The target was a HIT domain-containing protein, a member of the histidine triad family. The binder was an antibody Fv with a heavy chain variable domain (H:) and a light chain variable domain (L:). Residues were numbered sequentially along each chain as shown, not by an antibody scheme.

Target sequence: MASNGEPQQDCLFCKIVAGEVPATLVRETDTTVAFRDINPQAPTHVLVIPKAHYPDAASLAAAAPEVAADVLREAGEVAALEKITPADGEGPGVGYRVVFNTGAGAGQTVFHAHAHVLGGRGLEWPPG

Starting design: VH: EVQLQQSGPELVKPGASVKMSCKASGYDFDYSFMHWVKQKPGQGLEWIGYIIPFLELTKYNEKFKGKATLTSDKSSSTAYMELSSLTSEDSAVYYCARGDNYYYWGQGTLVTVSA VL: DIVMTQSPATLSVTPGDRVSLSCRASQSIKKHLHWYRQKSHESPRLLIKYMNELASGIPSRFSGSGSGSDFTLSINSVEPEDVGVYYCQNDWGDPTTFGSGTKLEIK

Structure prediction before any mutation:
């Protein structure tokens, strides 16, 4: 059972989109918001989220594929702004990872679809 | 599984304060809303407020501002509510409830204010 | 505050009956309406969220409908375990508010 994109009152990320909960904003578009993770796991750790509420990436992509594409595009824009793209250099510290966690078993803690943009250091396998 | 375990019943005198707890498990406590709800004996439900533990962000029903104080301890995944300047009108069962569209409730804490 | 008015106050039924419980908000809350059941000596339990979304683990005999300010909880075929007090909750206004409840009894 997926939401229909309406904001939810008990959703932290919906509150951030509405400006009711403070966040360190990085970028904003008509459909997305990007803000810094409060507990960064890398020198760059930015969350890119749809403004519309969907519980996970698969639900978002099924219900609003244009917004899912916007999230991925904005992850790239965040990486460019943070200077962590392959064009910004060589070796550890450039290149970035985009991660969507789905479900508590994969570490999802807020059930509003969000992409983690990670970079600024070497990124290894295994990824968790 | 999500579980909310509340502290035991309290018998208190008018004018005193009481602090009750709600220990959470089975989910990420820091980023979830914790709501508090009052139910006087034989009566309906009244929303007190919520806390989001990661920044201790709180919101109160205006009726309970100055009466209730919501805090949390992330290291123990425990939310707290303190009720001050108790009167007989504060005698009730107090529930904690997790917000997240599936609302999980604690078992309630009975507070009895004995004049 | 948005006032949530529930009716009837008490509803006595026979197992197998189809029942409808009414909840009216004093102004539009769109579909931000939730339903709970509270059995004697228990915490409330979420039944329906956002007007018509069945909560996890709730039997399909429960359903919700409505429009803006008038909402209905339906129980297709009442079972003895459905005895309790049913509350609706407005989740749109500030503060969130509950109705006064409808007590469901078995005859």
């Amino acid at each position: 059972m997926a939401s229909n994109g309406e904001p939810q009152q008990d959703c932290l990320f919906c509150k951030i989109v509405a400006g009711e909960v403070p966040a360190t904003l990085v970028r904003e578009t008509d459909t997305t918001v990007a803000f810094r993770d409060i507990n960064p796991q890398a020198p760059t750790h930015v969350l890119v989220i749809p403004k519309a509420h969907y519980p996970d990436a698969a639900s978002l992509a099924a219900a609003a594929p244009e917004v899912a594409a916007d999230v991925l595009r904005e992850a790239g824009e965040v990486a460019a702004l943070e200077k962590i793209t392959p064009a910004d250099g060589e070796g550890p510290g450039v290149g970035y990872r985009v991660v969507f966690n789905t479900g508590a078993g994969a570490g999802q803690t807020v059930f509003h679809a969000h992409a983690h943009v990670l970079g600024g250091r070497g990124l290894e396998w295994p990824p968790g | 599984e999500v579980q909310l375990q509340q502290s035991g019943p309290e018998l208190v005198k008018p004018g005193a304060s009481v602090k009750m707890s709600c220990k959470a498990s089975g989910y990420d406590f820091d980023y979830s809303f914790m709501h508090w709800v009052k139910q006087k004996p034989g009566q309906g439900l009244e929303w007190i407020g919520y806390i989001i533990p990661f920044l201790e962000l709180t919101k109160y029903n205006e009726k309970f501002k100055g009466k209730a104080t919501l805090t949390s301890d992330k290291s123990s995944s425990t939310a707290y509510m303190e009720l001050s300047s108790l009167t007989s009108e504060d005698s009730a069962v107090y529930y904690c409830a997790r917000g997240d569209n599936y609302y999980y409730w604690g078992q309630g804490t009975l507070v009895t204010v004995s004049a | 505050d948005i006032v949530m008015t529930q009716s009837p106050a008490t509803l006595s039924v026979t197992p197998g009956d189809r029942v409808s419980l009414s909840c009216r908000a004093s102004q539009s809350i769109k579909k931000h309406l939730h339903w709970y059941r509270q059995k004697s000596h228990e915490s409330p339990r979420l039944l329906i969220k956002y007007m018509n979304e069945l909560a996890s683990g709730i039997p399909s005999r429960f359903s919700g409908s409505g429009s803006g300010s008038d909402f209905t909880l339906s129980i297709n075929s009442v079972e003895p375990e459905d005895v309790g007090v049913y509350y609706c909750q407005n989740d749109w206004g500030d503060p969130t508010t509950f109705g006064s409840g409808t007590k469901l009894e078995i005859k």

Every structure and every outcome described here was computed, not measured, so each statement about binding is a prediction.

Binder residues carry the prefix H: or L:, and target residues are called such. In the modelled starting complex, the heavy chain covered the middle of the site. H:Phe33 lay against target Asp10, Cys11, Leu12 and Lys15, while H:His35 hydrogen-bonded to target Asp10. In CDR-H2, H:Ile52 and H:Phe54 met target Leu12, H:Phe54 also reached target Ile38, and H:Leu57 sat on target Val21. H:Tyr31 hydrogen-bonded to target Asn39 and, like H:Asp28, contacted target Thr109. The light chain took the target's N-terminal stretch: L:Tyr50 on target Gln8, L:Glu53 on target Met1 and L:Asp91 on target Gln9. CDR-H3 contributed little. This design was the first incumbent, the one each mutant had to beat.

## Trial 1: H:Phe33→Trp, H:Asn101→Thr, L:Tyr50→Ser

This mutant combined mutations in CDR-H1, CDR-H3 and CDR-L2. It was computed to be unfavorable, and the incumbent stayed. H:Phe33 had the broadest contact in the interface and L:Tyr50 covered target Gln8, whereas H:Asn101 had no steady contact. The model gave no dependable placement for the new side chains. One possible reason is that serine was too small to replace tyrosine's cover over target Gln8.

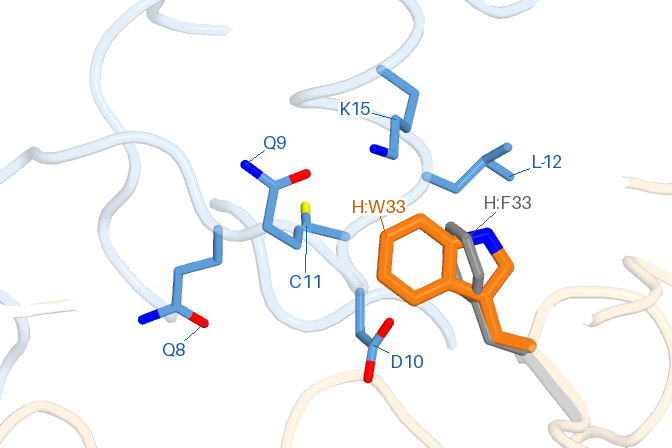
H:Phe33→Trp, with the old side chain in gray, the new one in orange and target residues including Asp10, Leu12 and Lys15 in blue, laid onto the earlier design's pose. Each close-up shows one of several predicted models, with close polar atoms joined by dashes; the text goes by what most predictions agree on, which may be fewer bonds.

## Trial 2: H:Asp28→Glu, H:Phe33→Tyr, H:Tyr50→Thr

Here the mutations fell in CDR-H1 and CDR-H2. The mutant was less likely to bind than the incumbent, by the model, and was not carried forward. H:Asp28 had touched target Thr109, H:Phe33 had spanned target Asp10 to Lys15, and H:Tyr50 had only grazed target Lys15. No trustworthy new contacts could be read. Threonine's shorter side chain may have given up what reach H:Tyr50 had, but the three mutations could not be separated.

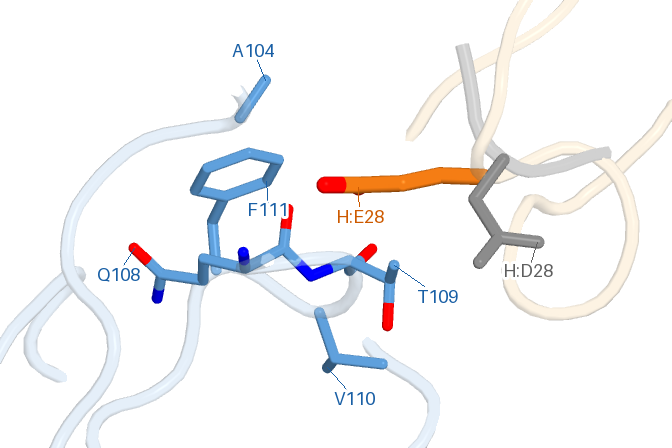
H:Asp28→Glu near target Thr109, Val110 and Phe111, laid onto the earlier design's pose.

## Trial 3: H:Asp100→Gly, L:Tyr50→Arg

One mutation removed a CDR-H3 side chain, and the other put a positive charge in CDR-L2. Together they were computed to be unfavorable, leaving the incumbent in place. H:Asp100 had made only marginal contact with target Asp10, while L:Tyr50 had rested on target Gln8. The mutant's own contacts were too uncertain to use. Arginine lacks tyrosine's aromatic ring, which may have mattered at target Gln8.

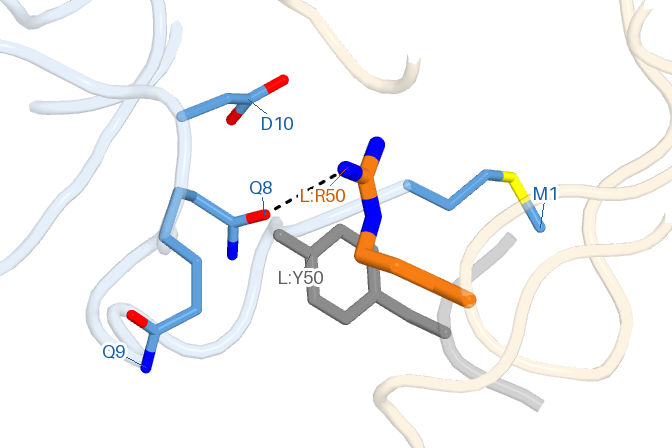
L:Tyr50→Arg beside target Met1, Gln8, Gln9 and Asp10.

## Trial 4: H:Tyr31→His, L:Asp91→Tyr

These mutations changed one residue in CDR-H1 and one in CDR-L3. By the model, the mutant was less likely to bind, so the incumbent was kept. H:Tyr31 had joined a hydrogen bond to target Asn39 with contact on target Thr109, and L:Asp91 had lain on target Gln9. What replaced those contacts was not resolved with confidence. Histidine is smaller than tyrosine and may not have served both target residues.

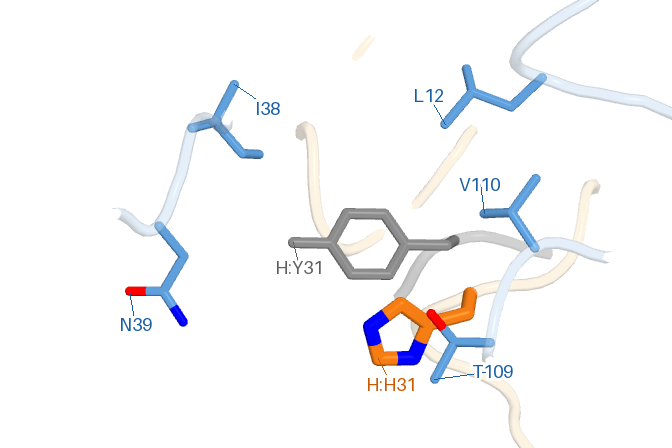
H:Tyr31→His near target Ile38, Asn39, Thr109 and Val110.

## Trial 5: H:Tyr31→Trp, H:Asp100→His, H:Asn101→Tyr

All three mutations introduced a ring, one in CDR-H1 and two in CDR-H3. The result was computed to be unfavorable, and the incumbent remained. Of the original residues, only H:Tyr31 had firm contacts, to target Asn39 and Thr109; no reliable arrangement emerged for the new ones. Tryptophan is bulkier and less polar than tyrosine, which may have suited polar target Asn39 less well.

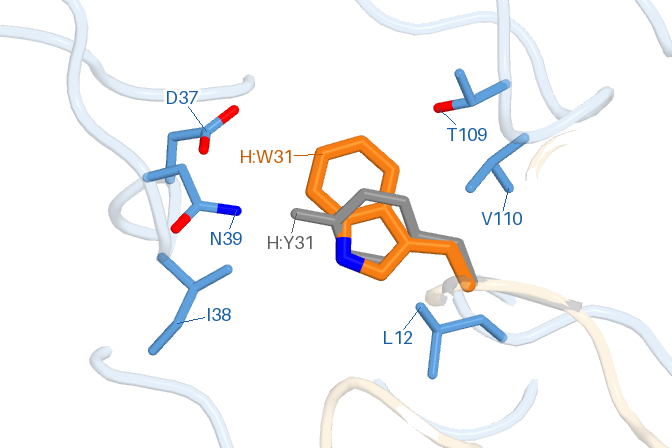
H:Tyr31→Trp near target Asp37, Asn39 and Thr109, laid onto the earlier design's pose.

## Trial 6: H:Phe33→Leu, H:Tyr103→Asn

This mutant replaced an aromatic residue in CDR-H1 and another in CDR-H3. It was computed to be favorable and became the incumbent. H:Leu33 kept contact with target Asp10 but gave up target Cys11, Leu12 and Lys15. Residue H:103 had no steady target contact before or after. In CDR-H2, H:Leu55 gained target Pro22 as H:Leu57 left target Val21. These contacts do not explain the gain, and neither mutation can be credited alone.

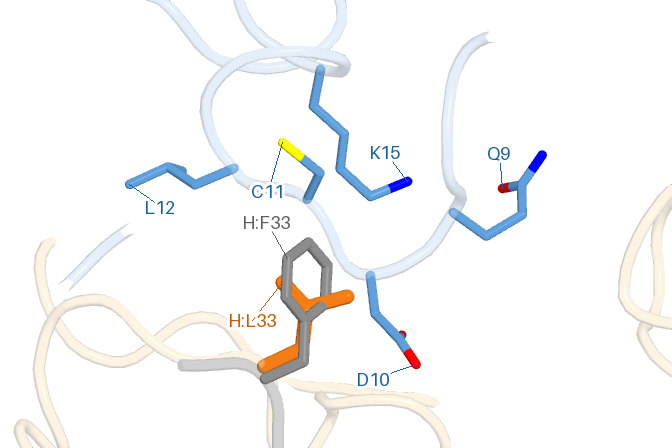
H:Phe33→Leu beside target Asp10, Cys11, Leu12 and Lys15.

## Trial 7: H:Phe54→Leu, H:Leu55→Val, L:Asp91→Lys

Two mutations trimmed CDR-H2, and the third reversed a charge in CDR-L3. The mutant was more likely to bind, by the model, and became the incumbent. H:Leu54 kept target Ile38 but lost Leu12 and Val21, while H:Val55 lost target Pro22 and made only slight contact with Val21 and Ile38. L:Lys91 formed a salt bridge with target Asp10, and its backbone hydrogen-bonded to target Gln9. Opposite charges attract, so lysine plausibly suited target Asp10 better than aspartate had, though the three mutations were tested together.

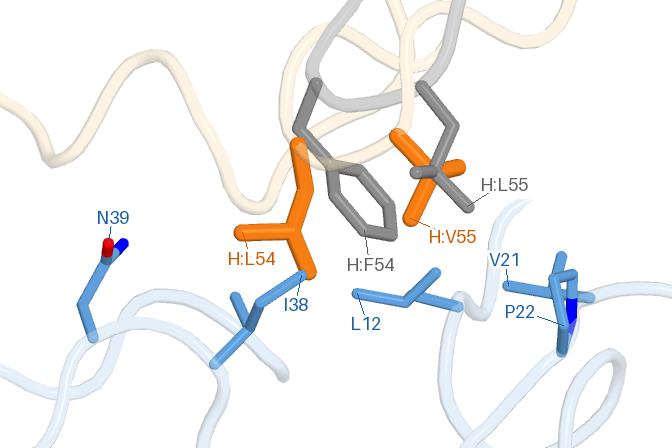
H:Phe54→Leu and H:Leu55→Val near target Leu12, Val21, Pro22 and Ile38.

## Trial 8: L:Asp94→Thr, L:Thr96→Leu

Both mutations were in CDR-L3. The pair was computed to be favorable, and this mutant became the incumbent. L:Leu96 settled against target Gln9, which L:Thr96 had scarcely reached, and L:Thr94 came just within range of the same residue. L:Glu53 regained target Met1. Against this, H:Tyr31 lost contacts with target Leu12 and Asp37, and H:Asp100 lost target Phe111. Leucine's larger side chain probably accounts for the fuller contact with target Gln9.

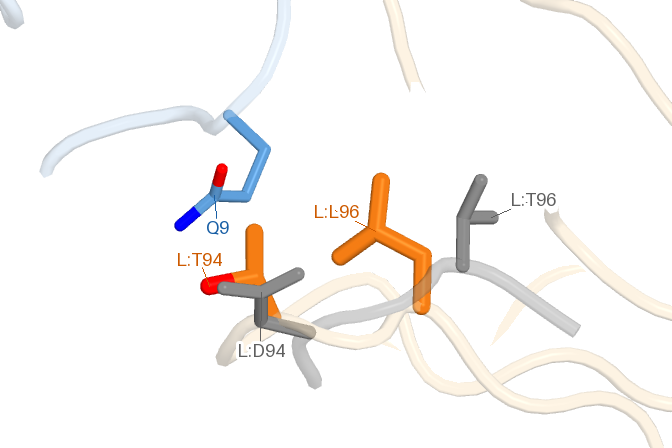
L:Asp94→Thr and L:Thr96→Leu beside target Gln9.

## Trial 9: H:Leu57→Val, H:Asp100→Asn

One mutation shortened a CDR-H2 side chain; the other removed a charge from CDR-H3. The mutant was far less likely to bind, by the model, and the incumbent stood. H:Leu57 had rested on target Val21, and H:Asp100 had lightly touched target Asp10. The new contacts could not be placed reliably. Removing a negative charge beside target Asp10 might have been expected to help, so the known contacts do not explain the size of the loss.

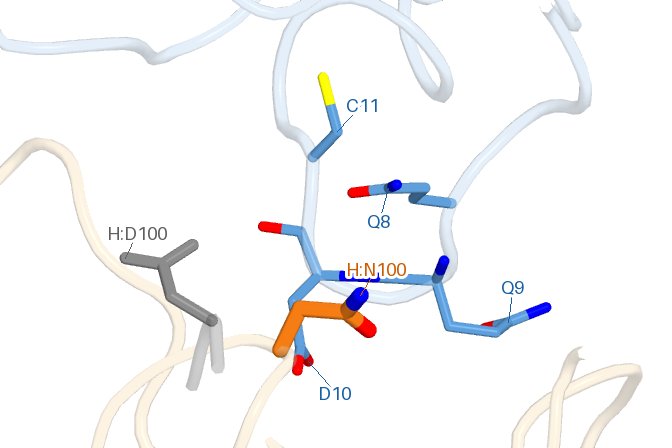
H:Asp100→Asn near target Gln8, Gln9, Asp10 and Cys11, laid onto the earlier design's pose.

## Trial 10: H:Leu33→Phe, L:Met51→Ala

The first mutation restored the starting residue in CDR-H1, and the second shortened a CDR-L2 side chain. Together they were computed to be unfavorable, so the incumbent stayed. H:Phe33 recovered target Cys11, Leu12 and Lys15 alongside Asp10, yet H:Tyr50 lost its hydrogen bond and packing with target Lys15. L:51 had no steady contact either way. The larger phenylalanine may have displaced H:Tyr50 from target Lys15.

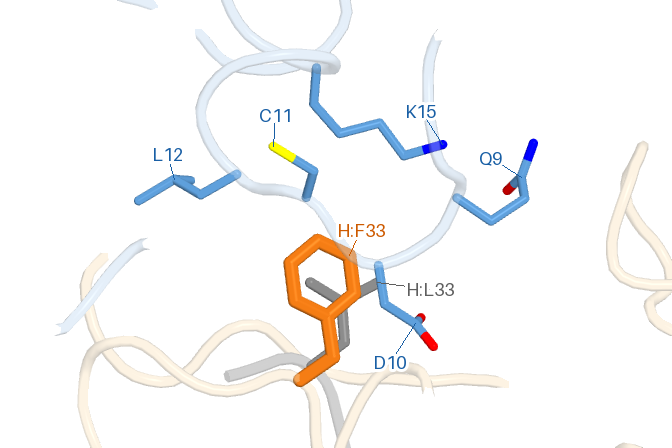
H:Leu33→Phe beside target Asp10, Cys11, Leu12 and Lys15.

## Trial 11: H:Leu33→Tyr, H:His35→Thr

Both mutations lay in CDR-H1, facing target Asp10. The mutant was computed to be strongly unfavorable and was set aside. In the incumbent, H:Leu33 packed against target Asp10 and H:His35 hydrogen-bonded to it; the mutant had no dependable pose to compare. Threonine is smaller than histidine and may not have kept that hydrogen bond.

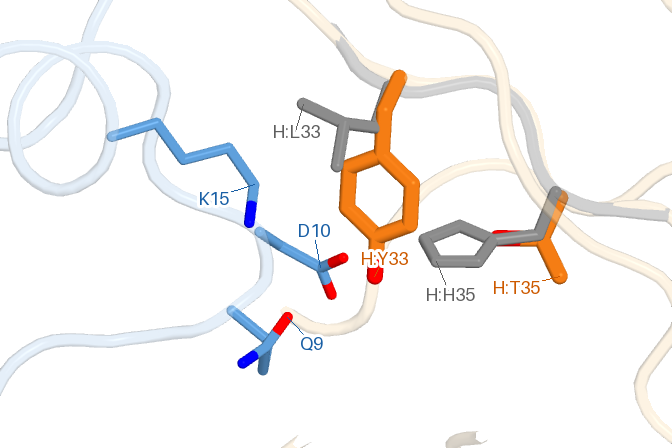
H:Leu33→Tyr and H:His35→Thr near target Asp10 and Lys15, laid onto the earlier design's pose.

## Trial 12: H:Leu33→Phe, H:Asp100→Asn, L:Met51→Ala

This was the Trial 10 pair with H:Asp100→Asn added. By the model it was far less likely to bind than the incumbent, which was retained. Trial 10 had shown a smaller loss, so the comparison suggests that H:Asp100→Asn was itself harmful in this setting. H:Asp100 had only slight contact with target Asp10, and with no reliable mutant pose, the contacts give no reason.

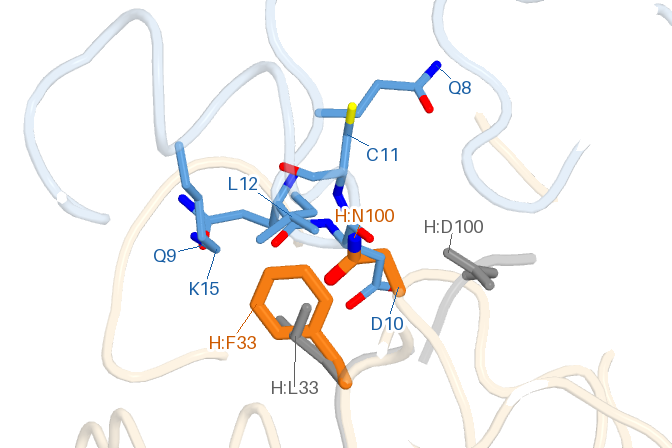
H:Leu33→Phe and H:Asp100→Asn near target Asp10, Leu12 and Lys15, laid onto the earlier design's pose.

## Trial 13: H:Leu33→Arg, H:Leu54→Asn, H:Tyr102→Phe

These mutations touched all three heavy-chain loops. The mutant was computed to be strongly unfavorable, and the incumbent held. H:Leu33 had met target Asp10, H:Leu54 target Ile38, and H:Tyr102 the edge of target Phe111. None of the replacements was confidently placed. Polar asparagine was probably a poor match for greasy target Ile38, but its share of the loss is unknown.

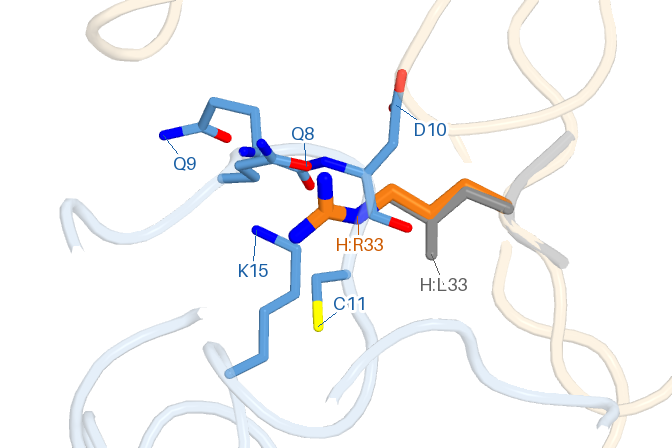
H:Leu33→Arg near target Gln9, Asp10 and Lys15, laid onto the earlier design's pose.

## Trial 14: H:Leu33→Lys, H:Tyr102→Arg

Both mutations added positive charge, in CDR-H1 and CDR-H3. The mutant was far less likely to bind, by the model, and the incumbent remained. H:Leu33 had packed on target Asp10 and H:Tyr102 had brushed target Phe111; the new contacts were unresolved. Attraction to target Asp10 might have been expected, but repulsion from nearby target Lys15 may have offset it.

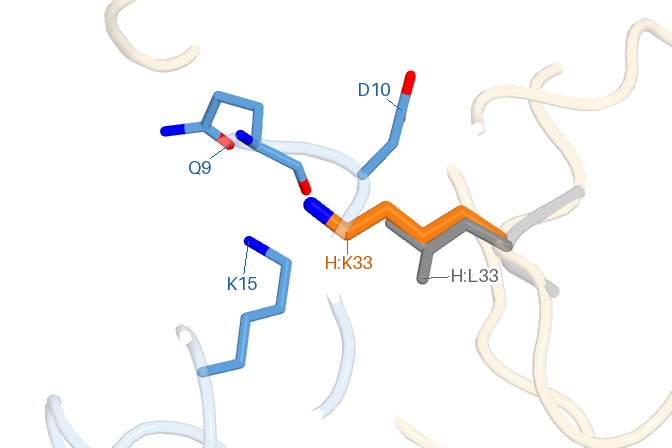
H:Leu33→Lys near target Gln9, Asp10 and Lys15, laid onto the earlier design's pose.

## Trial 15: L:Tyr50→Ser, L:Glu53→Trp

Both mutations were in CDR-L2. They were computed to be strongly unfavorable together, and the incumbent was kept. L:Trp53 spread from target Met1 onto Ala2 and Ser3, and H:Tyr31 gained target Leu12. However, L:Ser50 lost the hydrogen bond to target Gln8 and nearly all contact there, and L:Lys30 lost its salt bridge with target Glu6. Those lost polar contacts may have outweighed the added packing.

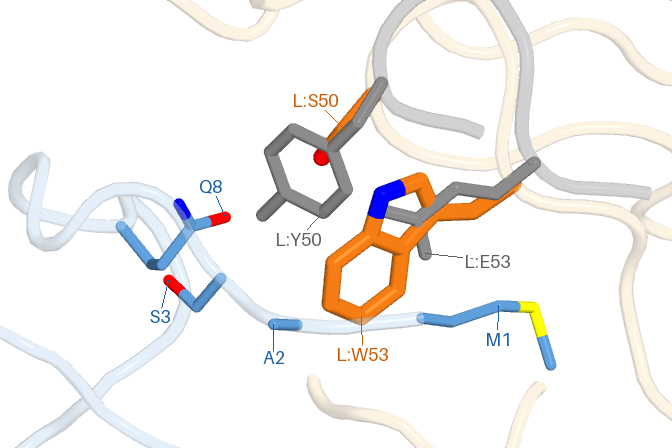
L:Tyr50→Ser and L:Glu53→Trp beside target Met1, Ala2, Ser3 and Gln8.

## The best design and what this target wants

The best design was the Trial 8 mutant, predicted to be far more likely to bind than the starting design.

Final design: VH: EVQLQQSGPELVKPGASVKMSCKASGYDFDYSLMHWVKQKPGQGLEWIGYIIPLVELTKYNEKFKGKATLTSDKSSSTAYMELSSLTSEDSAVYYCARGDNYNYWGQGTLVTVSA VL: DIVMTQSPATLSVTPGDRVSLSCRASQSIKKHLHWYRQKSHESPRLLIKYMNELASGIPSRFSGSGSGSDFTLSINSVEPEDVGVYYCQNKWGTPLTFGSGTKLEIK

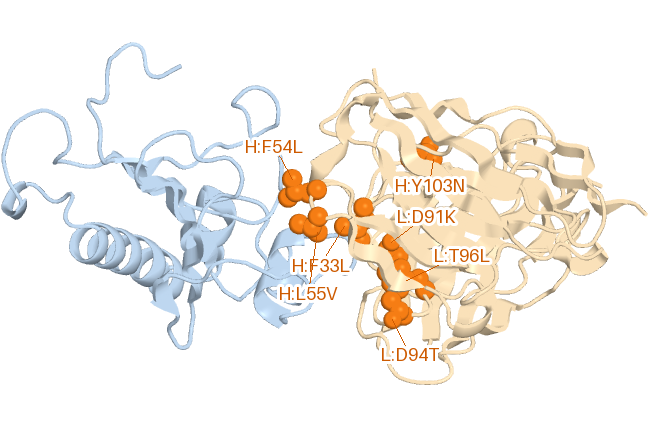
The whole final complex, with the target in pale blue, the binder in pale orange and the side chains that differ from the start as orange spheres.

The predictions favored a heavy chain with modest hydrophobic residues at its center. At H:33, leucine was the best residue found; mutants with phenylalanine, tyrosine, arginine or lysine there did worse, always alongside other mutations. H:Leu54 and H:Leu57 faced target Ile38 and Val21, and mutants with asparagine at H:54 or valine at H:57 lost ground. Around them, H:His35 and H:Tyr50 hydrogen-bonded to target Asp10 and Lys15, and H:Tyr31 to target Asn39. These polar residues looked worth keeping, since no mutant that replaced one was favored.

H:Asp100 also looked worth keeping: glycine, histidine and asparagine all appeared in unfavorable mutants, although its contacts do not show why.

On the light chain, the predictions favored a positive charge at L:91 facing target Asp10, and a hydrophobic side chain at L:96 against target Gln9. An aromatic, hydrogen-bonding residue suited L:50 at target Gln8; neither serine nor arginine served in the mutants tried. L:Lys30 and L:His32 engaged target Glu6, and L:Glu53 reached target Met1.

The main things to avoid were bulk or charge at H:33, small replacements for the polar anchors, and judging a mutation by contact area alone. The phenylalanine at H:33 and the tryptophan at L:53 both touched more of the target, yet their mutants were predicted to bind less well.